Student: The target is a DUF3907 family protein from Pseudalkalibacillus caeni, possibly just one domain of it, and the binder is a 78-residue minibinder.

Target sequence: MNRVTSHTIARLEQTRILLTDIHGTMENFLNETTVTGLVESLPDADRNYYAGILSSLRRLAVFSEEGIEICNRIKKQNDFEVKAEKALQWVFLRCVEEFFSPKGDFWYENSRAAYTGNLSIRFHFFVPDKIKDLFSTLEKPFGELREELELYQAS

Starting binder sequence: DDDDDDDDDIERLSRQLREIWNRIDDDDYAGGDYDAAVARAIVRTAYLLLAFAEVFGDDDARRALRRLLDRLARMIDR

Predicted complex (target, then binder):
């Protein structure tokens, strides 16, 4: 086994571990949280905003689960490095980029805060502490995953 | 018949799946409707097939996804 293959195996394993943590955290939150529950004490809350956040999280949880399954399926065969690269690029696009720069734009990354190492995710409108706490918990494993996979970012 | 232009087909299937997901992933349907739960389970399967088609070039997964999405589209239009 050469050094390049050994690094790729380790990267797939680290990716699977981080995605397992991420997926479990999001699934636990989603199982305990509904739009109605979030707005129960907020008489003027925009239900559509919280519905959008939860919808985006549900999709991200599915992608994280699929990323775990893809990483588990990669076999050491003739095209291992090509398949591994495609899998890790897929995880970067569907999981990492979608968390830090979601297409739905229900939250966003503040680039100045990201540069200083502070919690970087910001919301366009007020969110309850339950949502803030979730995102502060997710930023570490997603940040580690971004660091691990940034070399696979599509040009 | 089948279209073997894989890149265009996969992109179209991905957009179709996202549109279906957006229509059925509505928190206002969180009332425990069995049909809604079944639809969500089918969409999760469709995302797995899409991922396999995208990452592994799995033509069987791509064809299964196309058939599944056609079925879902007809269910939604009813």
């Amino acid at each position: 086994m050469n050094r390049v293959t050994s690094h790729t195996i380790a990267r797939l394993e680290q990716t699977r571990i981080l995605l397992t943590d991420i997926h479990g955290t999001m699934e636990n939150f989603l199982n305990e949280t509904t739009v109605t529950g979030l707005v129960e004490s907020l008489p003027d809350a925009d239900r559509n905003y919280y519905a959008g956040i939860l919808s985006s999280l549900r999709r991200l949880a599915v992608f994280s689960e699929e990323g775990i399954e893809i990483c588990n399926r990669i076999k050491k065969q003739n095209d291992f490095e090509v398949k591994a690269e495609k899998a890790l690029q897929w995880v970067f696009l569907r999981c990492v980029e979608e968390f830090f720069s979601p297409k739905g734009d229900f939250w966003y990354e503040n680039s100045r805060a990201a540069y200083t190492g502070n919690l970087s995710i910001r919301f366009h409108f007020f969110v309850p502490d339950k949502i803030k706490d979730l995102f502060s918990t997710l930023e570490k494993p997603f940040g580690e995953l971004r660091e691990e996979l940034e070399l696979y970012q599509a040009s | 018949d089948d279209d073997d232009d894989d890149d265009d087909d996969i992109e179209r299937l991905s957009r179709q799946l996202r549109e279906i997901w957006n229509r059925i992933d509505d928190d206002d349907y969180a009332g425990g409707d069995y049909d809604a739960a079944v639809a969500r389970a089918i969409v999760r399967t469709a995302y797995l097939l899409l991922a396999f088609a995208e990452v592994f070039g799995d033509d069987d997964a791509r064809r299964a996804l196309r058939r599944l999405l056609d079925r879902l589209a007809r269910m939604i239009d009813r």

What does the site look like?

Tutor: It is mostly helical. The target offers basic Arg58 and Arg59, acidic Glu65 and Glu66, and nonpolar Val62, Phe63, Ile70 and Trp90, along with Arg73, Arg94 and a loop bearing Lys103. The binder meets it with two helices and the acidic loop between them. All structures and binding effects here are computed, and none are measured.

Student: Taking the starting binder as the parent sequence, does predicted binding rise after A51Y with E54D?

Tutor: No, it falls. In the parent sequence, the binder's second helix sets Ala51 against target Ile70 and Trp90, while Glu54 hydrogen-bonds to Trp90 and forms a salt bridge with Arg94. The mutant has no reliable pose. Tyrosine may be too bulky, or aspartate too short, but their effects cannot be separated here.

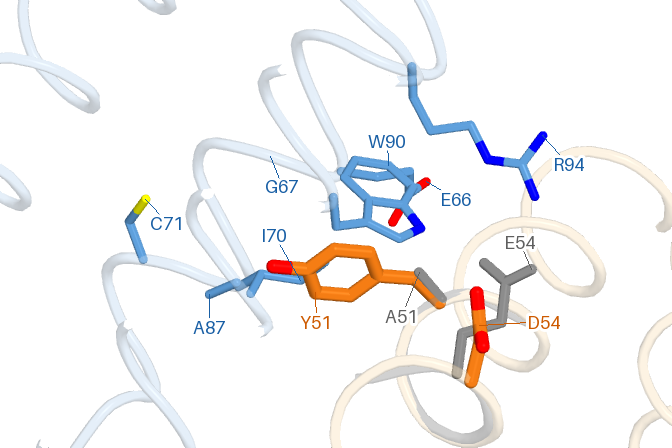
A51Y and E54D are overlaid on the parent's pose near target Ile70, Trp90 and Arg94, with old side chains gray, new ones orange and target residues blue. Each close-up shows one of several predicted models, with close polar atoms joined by dashes; the text follows the consensus of the predictions, so the two can differ.

Student: Tell me plainly whether Y47L with V55K helps or harms binding.

Tutor: It harms predicted binding. Both sit on the binder's second helix, where Tyr47 rests on target Val62 and Phe63, and Val55 nestles among target Ile70, Lys86, Ala87 and Trp90. The mutant cannot be placed with confidence. Leucine removes a broad ring, and lysine brings a positive charge to a largely nonpolar spot beside another lysine. Either could be costly.

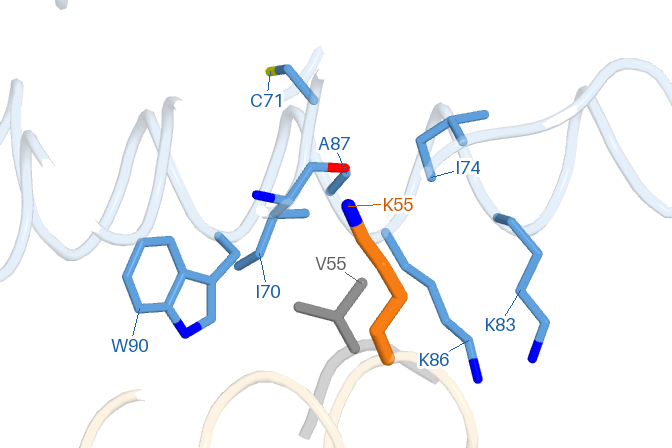
V55K is overlaid on the parent's pose near target Ile70, Lys86, Ala87 and Trp90.

Student: Does Y47L alone make a better or a worse binder?

Tutor: A worse one, by prediction. This substitution is enough to leave the pose uncertain, so the previous mutant says little about lysine. Leucine is hydrophobic too, but probably cannot cover target Val62 and Phe63 as the tyrosine ring does.

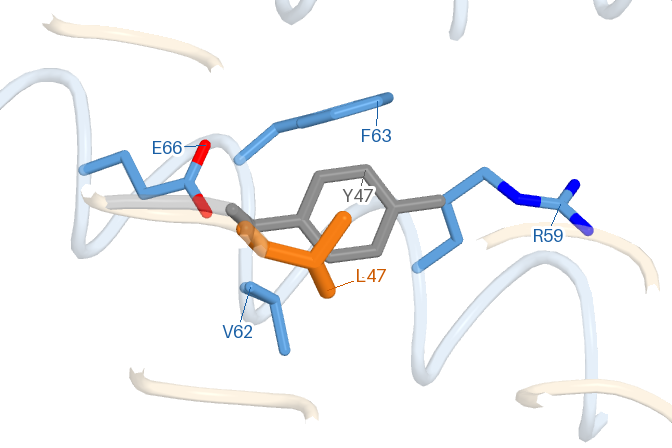
Y47L is shown with target Arg59, Val62, Phe63 and Glu66.

Student: Quick check on A51L: gain, loss, or wash?

Tutor: A predicted loss. The binder's Ala51 fits against target Ile70 and Trp90, and with leucine no dependable pose emerges. Taken with the tyrosine mutant, this suggests room for only a small side chain.

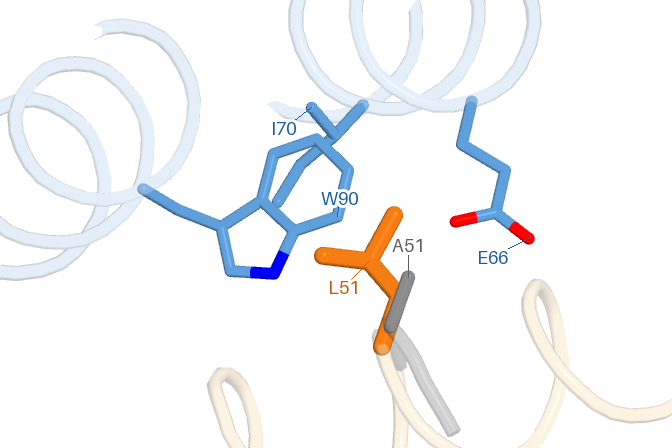
A51L is shown with target Glu66, Ile70 and Trp90.

Student: Would L48F hurt the binder's grip?

Tutor: Yes, it is expected to weaken binding. Leu48, on the binder's second helix, lies against target Glu66, whereas the phenylalanine mutant has no clear placement. A rigid, nonpolar ring may fit poorly on this acidic surface.

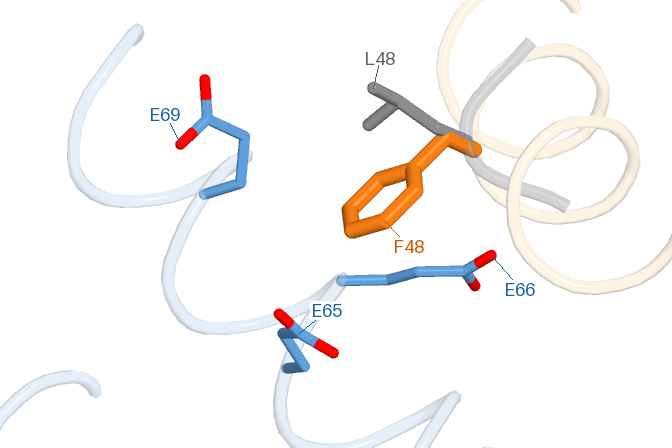
L48F is shown with target Glu65, Glu66 and Glu69.

Student: How does E54T compare with the parent sequence in affinity?

Tutor: Its predicted affinity is a close match. The binder's Thr54 only grazes target Trp90, giving up the glutamate's hydrogen bond to it and the salt bridge to target Arg94. Elsewhere, binder Leu48 gains a backbone hydrogen bond to target Glu66, and binder Asp58 pairs with target Arg73, which may compensate. The parent sequence stays.

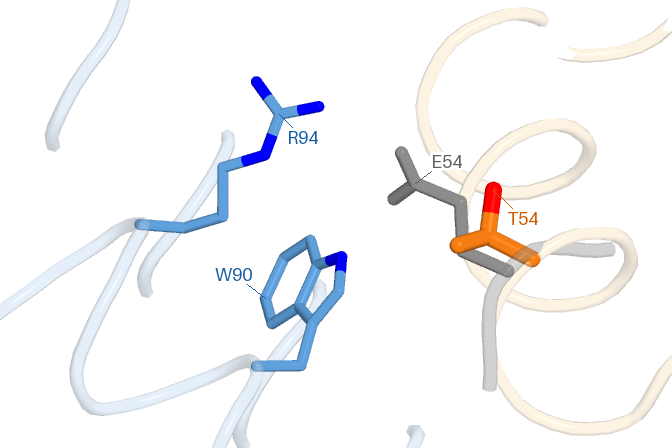
E54T is shown with target Trp90 and Arg94.

Student: Does predicted binding rise after L48R?

Tutor: No, it stays about flat. The binder's Arg48 keeps leucine's packing on target Glu66 and adds a salt bridge to it, while binder Asp27 loses a hydrogen bond to the backbone of target Val35. Arginine is tolerated, but an exposed ion pair often earns little because water already satisfies both charges. The substitution is not adopted here.

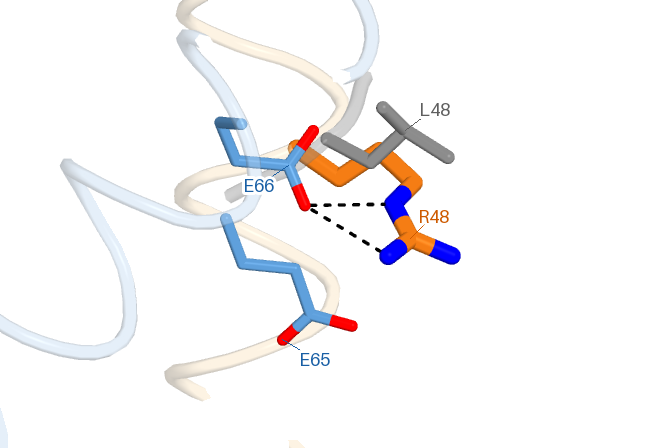
L48R is shown with target Glu65 and Glu66.

Student: Does S14K with R44H help or harm?

Tutor: It harms, according to the prediction. Ser14, on the binder's first helix, just brushes target Arg94. Arg44, on the second, lies on target Val62 and pairs with Glu65. The mutant's pose is unresolved. Lysine could repel target Arg94, and the shorter, mostly neutral histidine is unlikely to keep the salt bridge, but neither is isolated.

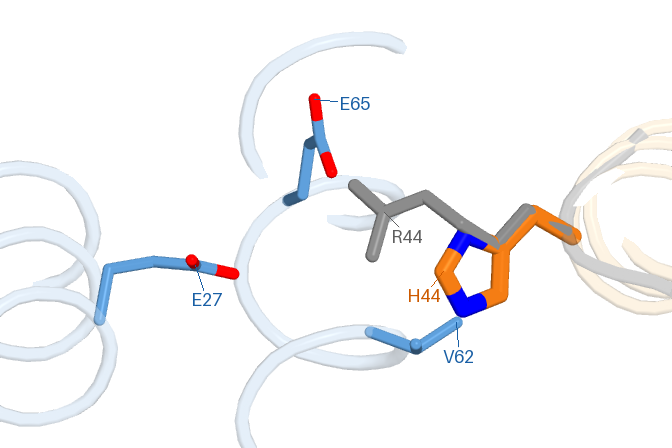
R44H is shown with target Glu27, Val62 and Glu65.

Student: Is the binder better or worse with V55K and F56Y?

Tutor: It is modelled as worse. The binder's Val55 and Phe56 both cover target Ile70, with Phe56 also reaching Ile74 and Lys83, and the mutant has no trustworthy pose. Adding a charge and a hydroxyl may spoil this nonpolar packing, though either could be responsible.

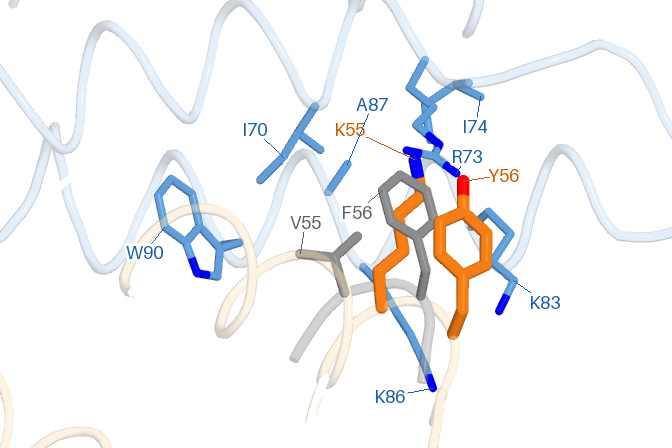
V55K and F56Y are overlaid on the parent's pose near target Ile70, Ile74, Lys83, Lys86 and Trp90.

Student: R18F with D25A: gain, loss, or wash?

Tutor: A computed loss. Arg18, on the binder's first helix, lies against target Arg59 and Lys103 despite their like charge. Asp25, in the binder's loop, hydrogen-bonds to target Ser55 and pairs with Arg58. The mutant removes both charged groups and cannot be positioned reliably, leaving it unclear which change matters.

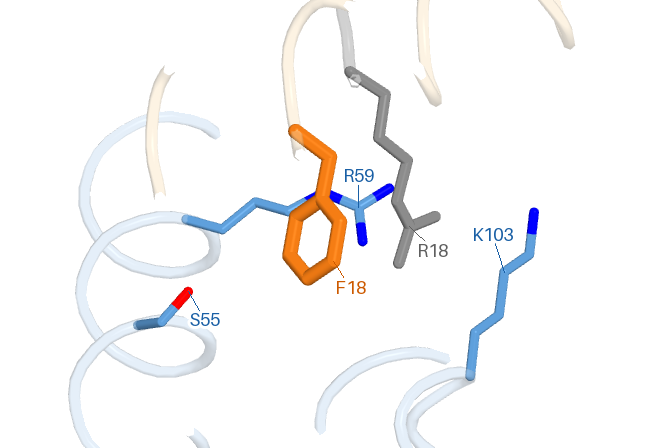
R18F is shown with target Ser55, Arg59 and Lys103.

Student: Would R18Y with L48R hurt the grip?

Tutor: No, it is predicted to improve it. The binder's Tyr18 keeps the packing on target Arg59 and Lys103, removes the like-charge pairing, and hydrogen-bonds to the backbone of target Gly104. Binder Arg48 again pairs with target Glu66. Since L48R alone changes little, tyrosine is the likelier source of the gain, although the two may cooperate. Both enter the parent sequence.

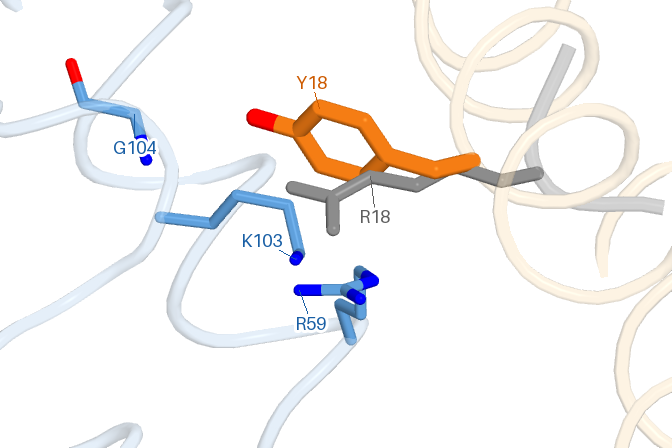
R18Y is shown with target Arg59, Lys103 and Gly104.

Student: How does R40Q compare with this new parent sequence?

Tutor: It falls short in predicted affinity. Arg40, on the binder's second helix, sits near target Arg58, and glutamine makes no lasting contact with the target. Removing a like charge might seem helpful, so the contacts do not explain this result.

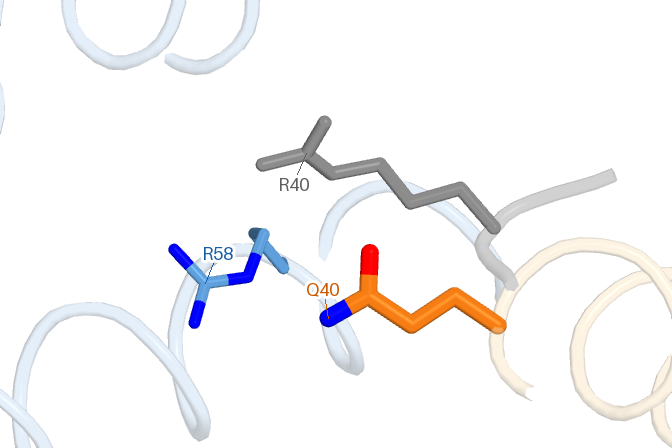
R40Q is shown with target Arg58.

Student: Does predicted binding rise after D25N?

Tutor: No, it falls. The binder's Asp25 touches target Ser55 and Arg58, with a hydrogen bond to the first and a salt bridge to the second. Asn25 keeps only the packing on Ser55, and binder Arg44 comes away from target Val62. Asparagine may hold the loop in a similar shape without the interactions that make that shape worthwhile.

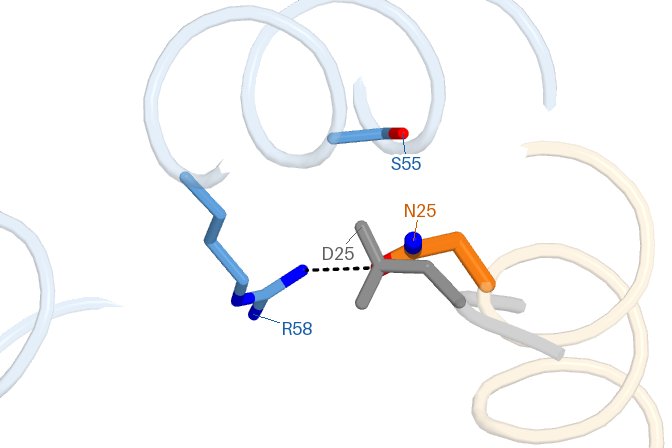
D25N is shown with target Ser55 and Arg58.

Student: And D25G: does it help or harm?

Tutor: It helps predicted binding. The binder's Gly25 gives up the contacts with target Ser55 and Arg58, but its neighbors gain others. Binder Asp26 now rests on target Leu54, and binder Asp28 meets target Thr34 and hydrogen-bonds to the backbone of Val35. Glycine allows backbone angles that other residues disfavor, so it may let the loop resettle as asparagine cannot. D25G joins the parent sequence.

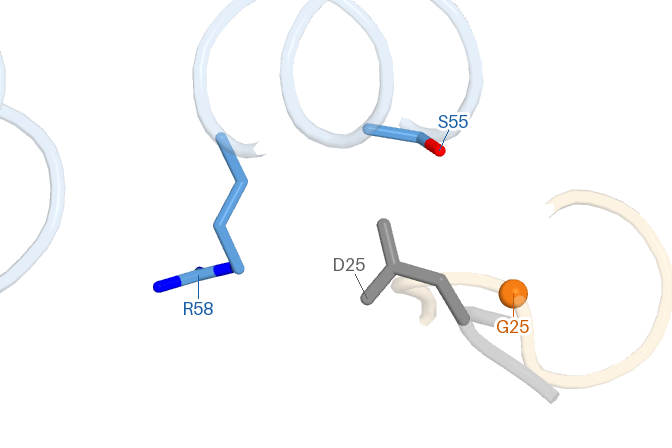
D25G is shown with target Ser55 and Arg58.

Student: Do Y18W and D27Q together make a better or a worse binder?

Tutor: A far worse one, in the prediction. The binder's Tyr18 lies on target Arg59 and Lys103, while its loop residue Asp27 touches target Val35 and pairs with Arg47. No convincing pose remains in the mutant. The larger tryptophan may not fit, and glutamine cannot form that salt bridge, but the blame cannot be divided.

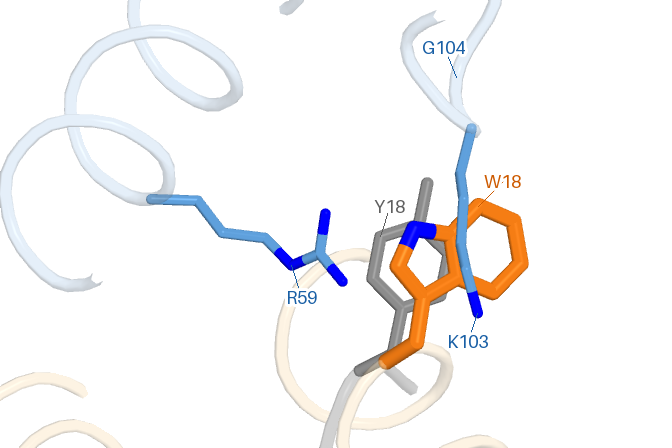
Y18W is shown with target Arg59, Lys103 and Gly104.

Student: Quick check on R15E with V55A: gain, loss, or wash?

Tutor: A predicted gain. On the binder's first helix, Arg15 has no stable target contact, whereas Glu15 forms a salt bridge with target Lys103. Binder Ala55 keeps only target Trp90 among valine's partners. Binder Arg44 and Ala51 now reach target Glu66, the arginine through a salt bridge, while binder Trp21 loses a hydrogen bond and Asp28 loses its recent contacts. The new charge pairing may help, or the smaller alanine may let the helix settle closer. Both substitutions are carried forward, with neither credited alone.

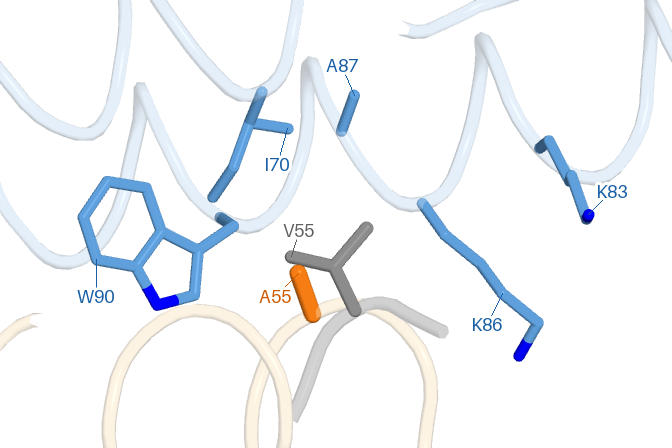
V55A is shown with target Ile70, Lys83, Lys86, Ala87 and Trp90.

Student: Would Y18E with D27F hurt the grip?

Tutor: Yes, it is expected to weaken binding greatly. The binder's Glu18 forms salt bridges with target Arg59 and Lys103 but lacks tyrosine's packing on Lys103 and hydrogen bond to Gly104. Binder position 27, by now without a regular contact, gains a backbone hydrogen bond to target Arg58. Meanwhile binder Glu15 loses target Lys103, and binder Arg44 loses target Glu66. The new salt bridges may come at the expense of existing ones, though the phenylalanine could also be at fault.

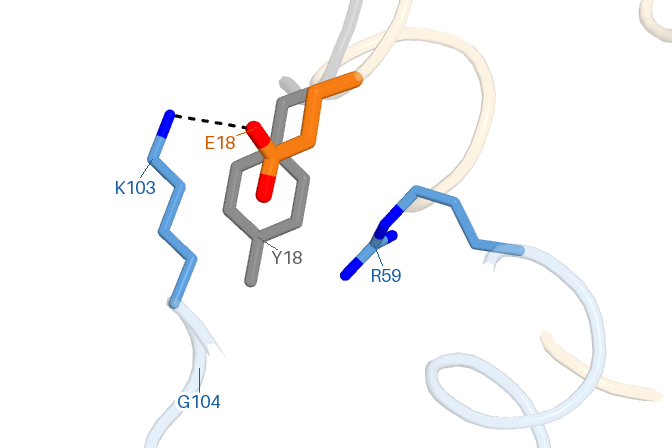
Y18E is shown with target Arg59, Lys103 and Gly104.

Student: How does Y18F with F52L compare with the parent sequence?

Tutor: It falls far short in predicted affinity. The binder's Phe18 still lies on target Arg59 and Lys103 but has no hydroxyl to bond with Gly104. On the binder's second helix, Phe52 rests on target Arg73, which Leu52 hardly reaches. Binder Arg44 and Ala51 also lose their packing on target Glu66. The missing hydroxyl, the missing ring, or both could account for the drop.

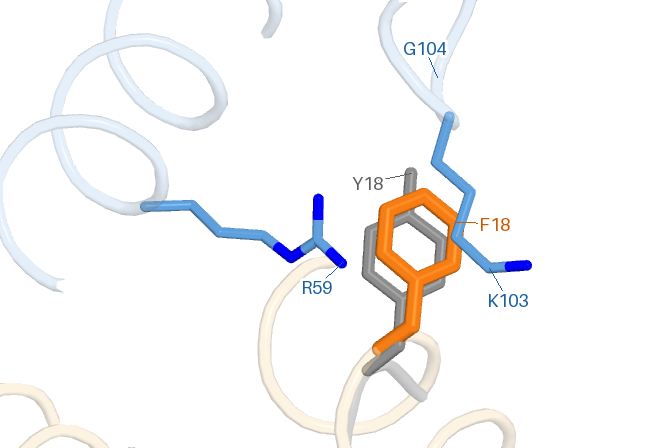
Y18F is shown with target Arg59, Lys103 and Gly104.

Student: Does predicted binding rise after R48Q with F52E?

Tutor: No, it stays roughly level. The binder's Gln48 still packs on target Glu66 but without the salt bridge, and binder Arg44 loses Glu66 too. Binder Glu52 replaces the ring's packing on target Arg73 with a salt bridge, so gains and losses may cancel. The parent sequence is unchanged.

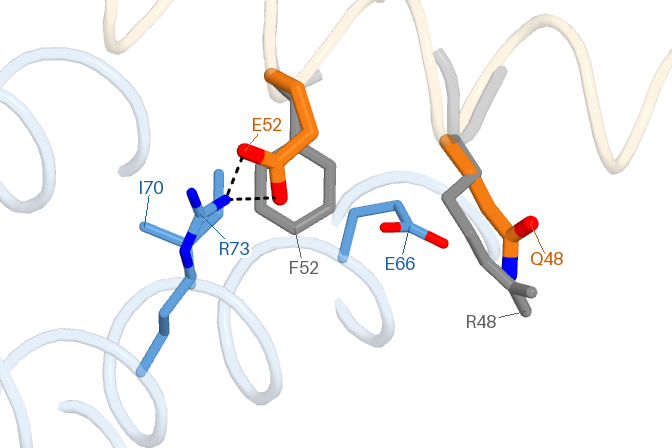
R48Q and F52E are shown with target Glu66, Ile70 and Arg73.

Student: Which design is best overall?

Tutor: The one carrying R15E, R18Y, D25G, L48R and V55A. It is predicted to bind far better than the starting binder, and its interface is modelled with confidence.

Final binder sequence: DDDDDDDDDIERLSEQLYEIWNRIGDDDYAGGDYDAAVARAIVRTAYRLLAFAEAFGDDDARRALRRLLDRLARMIDR

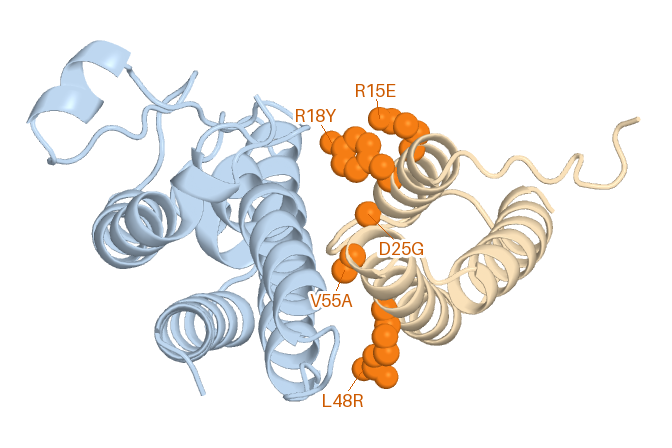
The final complex shows the target in pale blue and the binder in pale orange, with side chains that differ from the start as orange spheres.

Student: So what does this target want from a binder?

Tutor: On the binder's second helix, the predictions favor Tyr47 over target Val62 and Phe63, with small Ala51 against target Trp90. Binder Ala55 also sits on that tryptophan, and Phe56 covers target Ile70 and Ile74. Binder Arg44 and Arg48 complement target Glu65 and Glu66, although the charge at 48 appears optional, as does binder Glu54. Binder position 52 seems able to meet target Arg73 with either a ring or an acid.

On the first helix, they favor Tyr18, which combines packing on target Arg59 and Lys103 with a hydrogen bond to Gly104. Binder Glu15 pairs with target Lys103, and binder Trp21 lies on target Arg58 and Arg59. In the loop they favor glycine at 25, with binder Asp26 pairing with target Arg58.

The binder substitutions they clearly disfavor are leucine at 47 or 51, phenylalanine at 48, asparagine at 25 and glutamine at 40. Lysine at 55 and replacements for Tyr18 also fare poorly, but only appear alongside other substitutions. Overall, the predictions favor a close fit of shape, and an added salt bridge is no guarantee of a gain.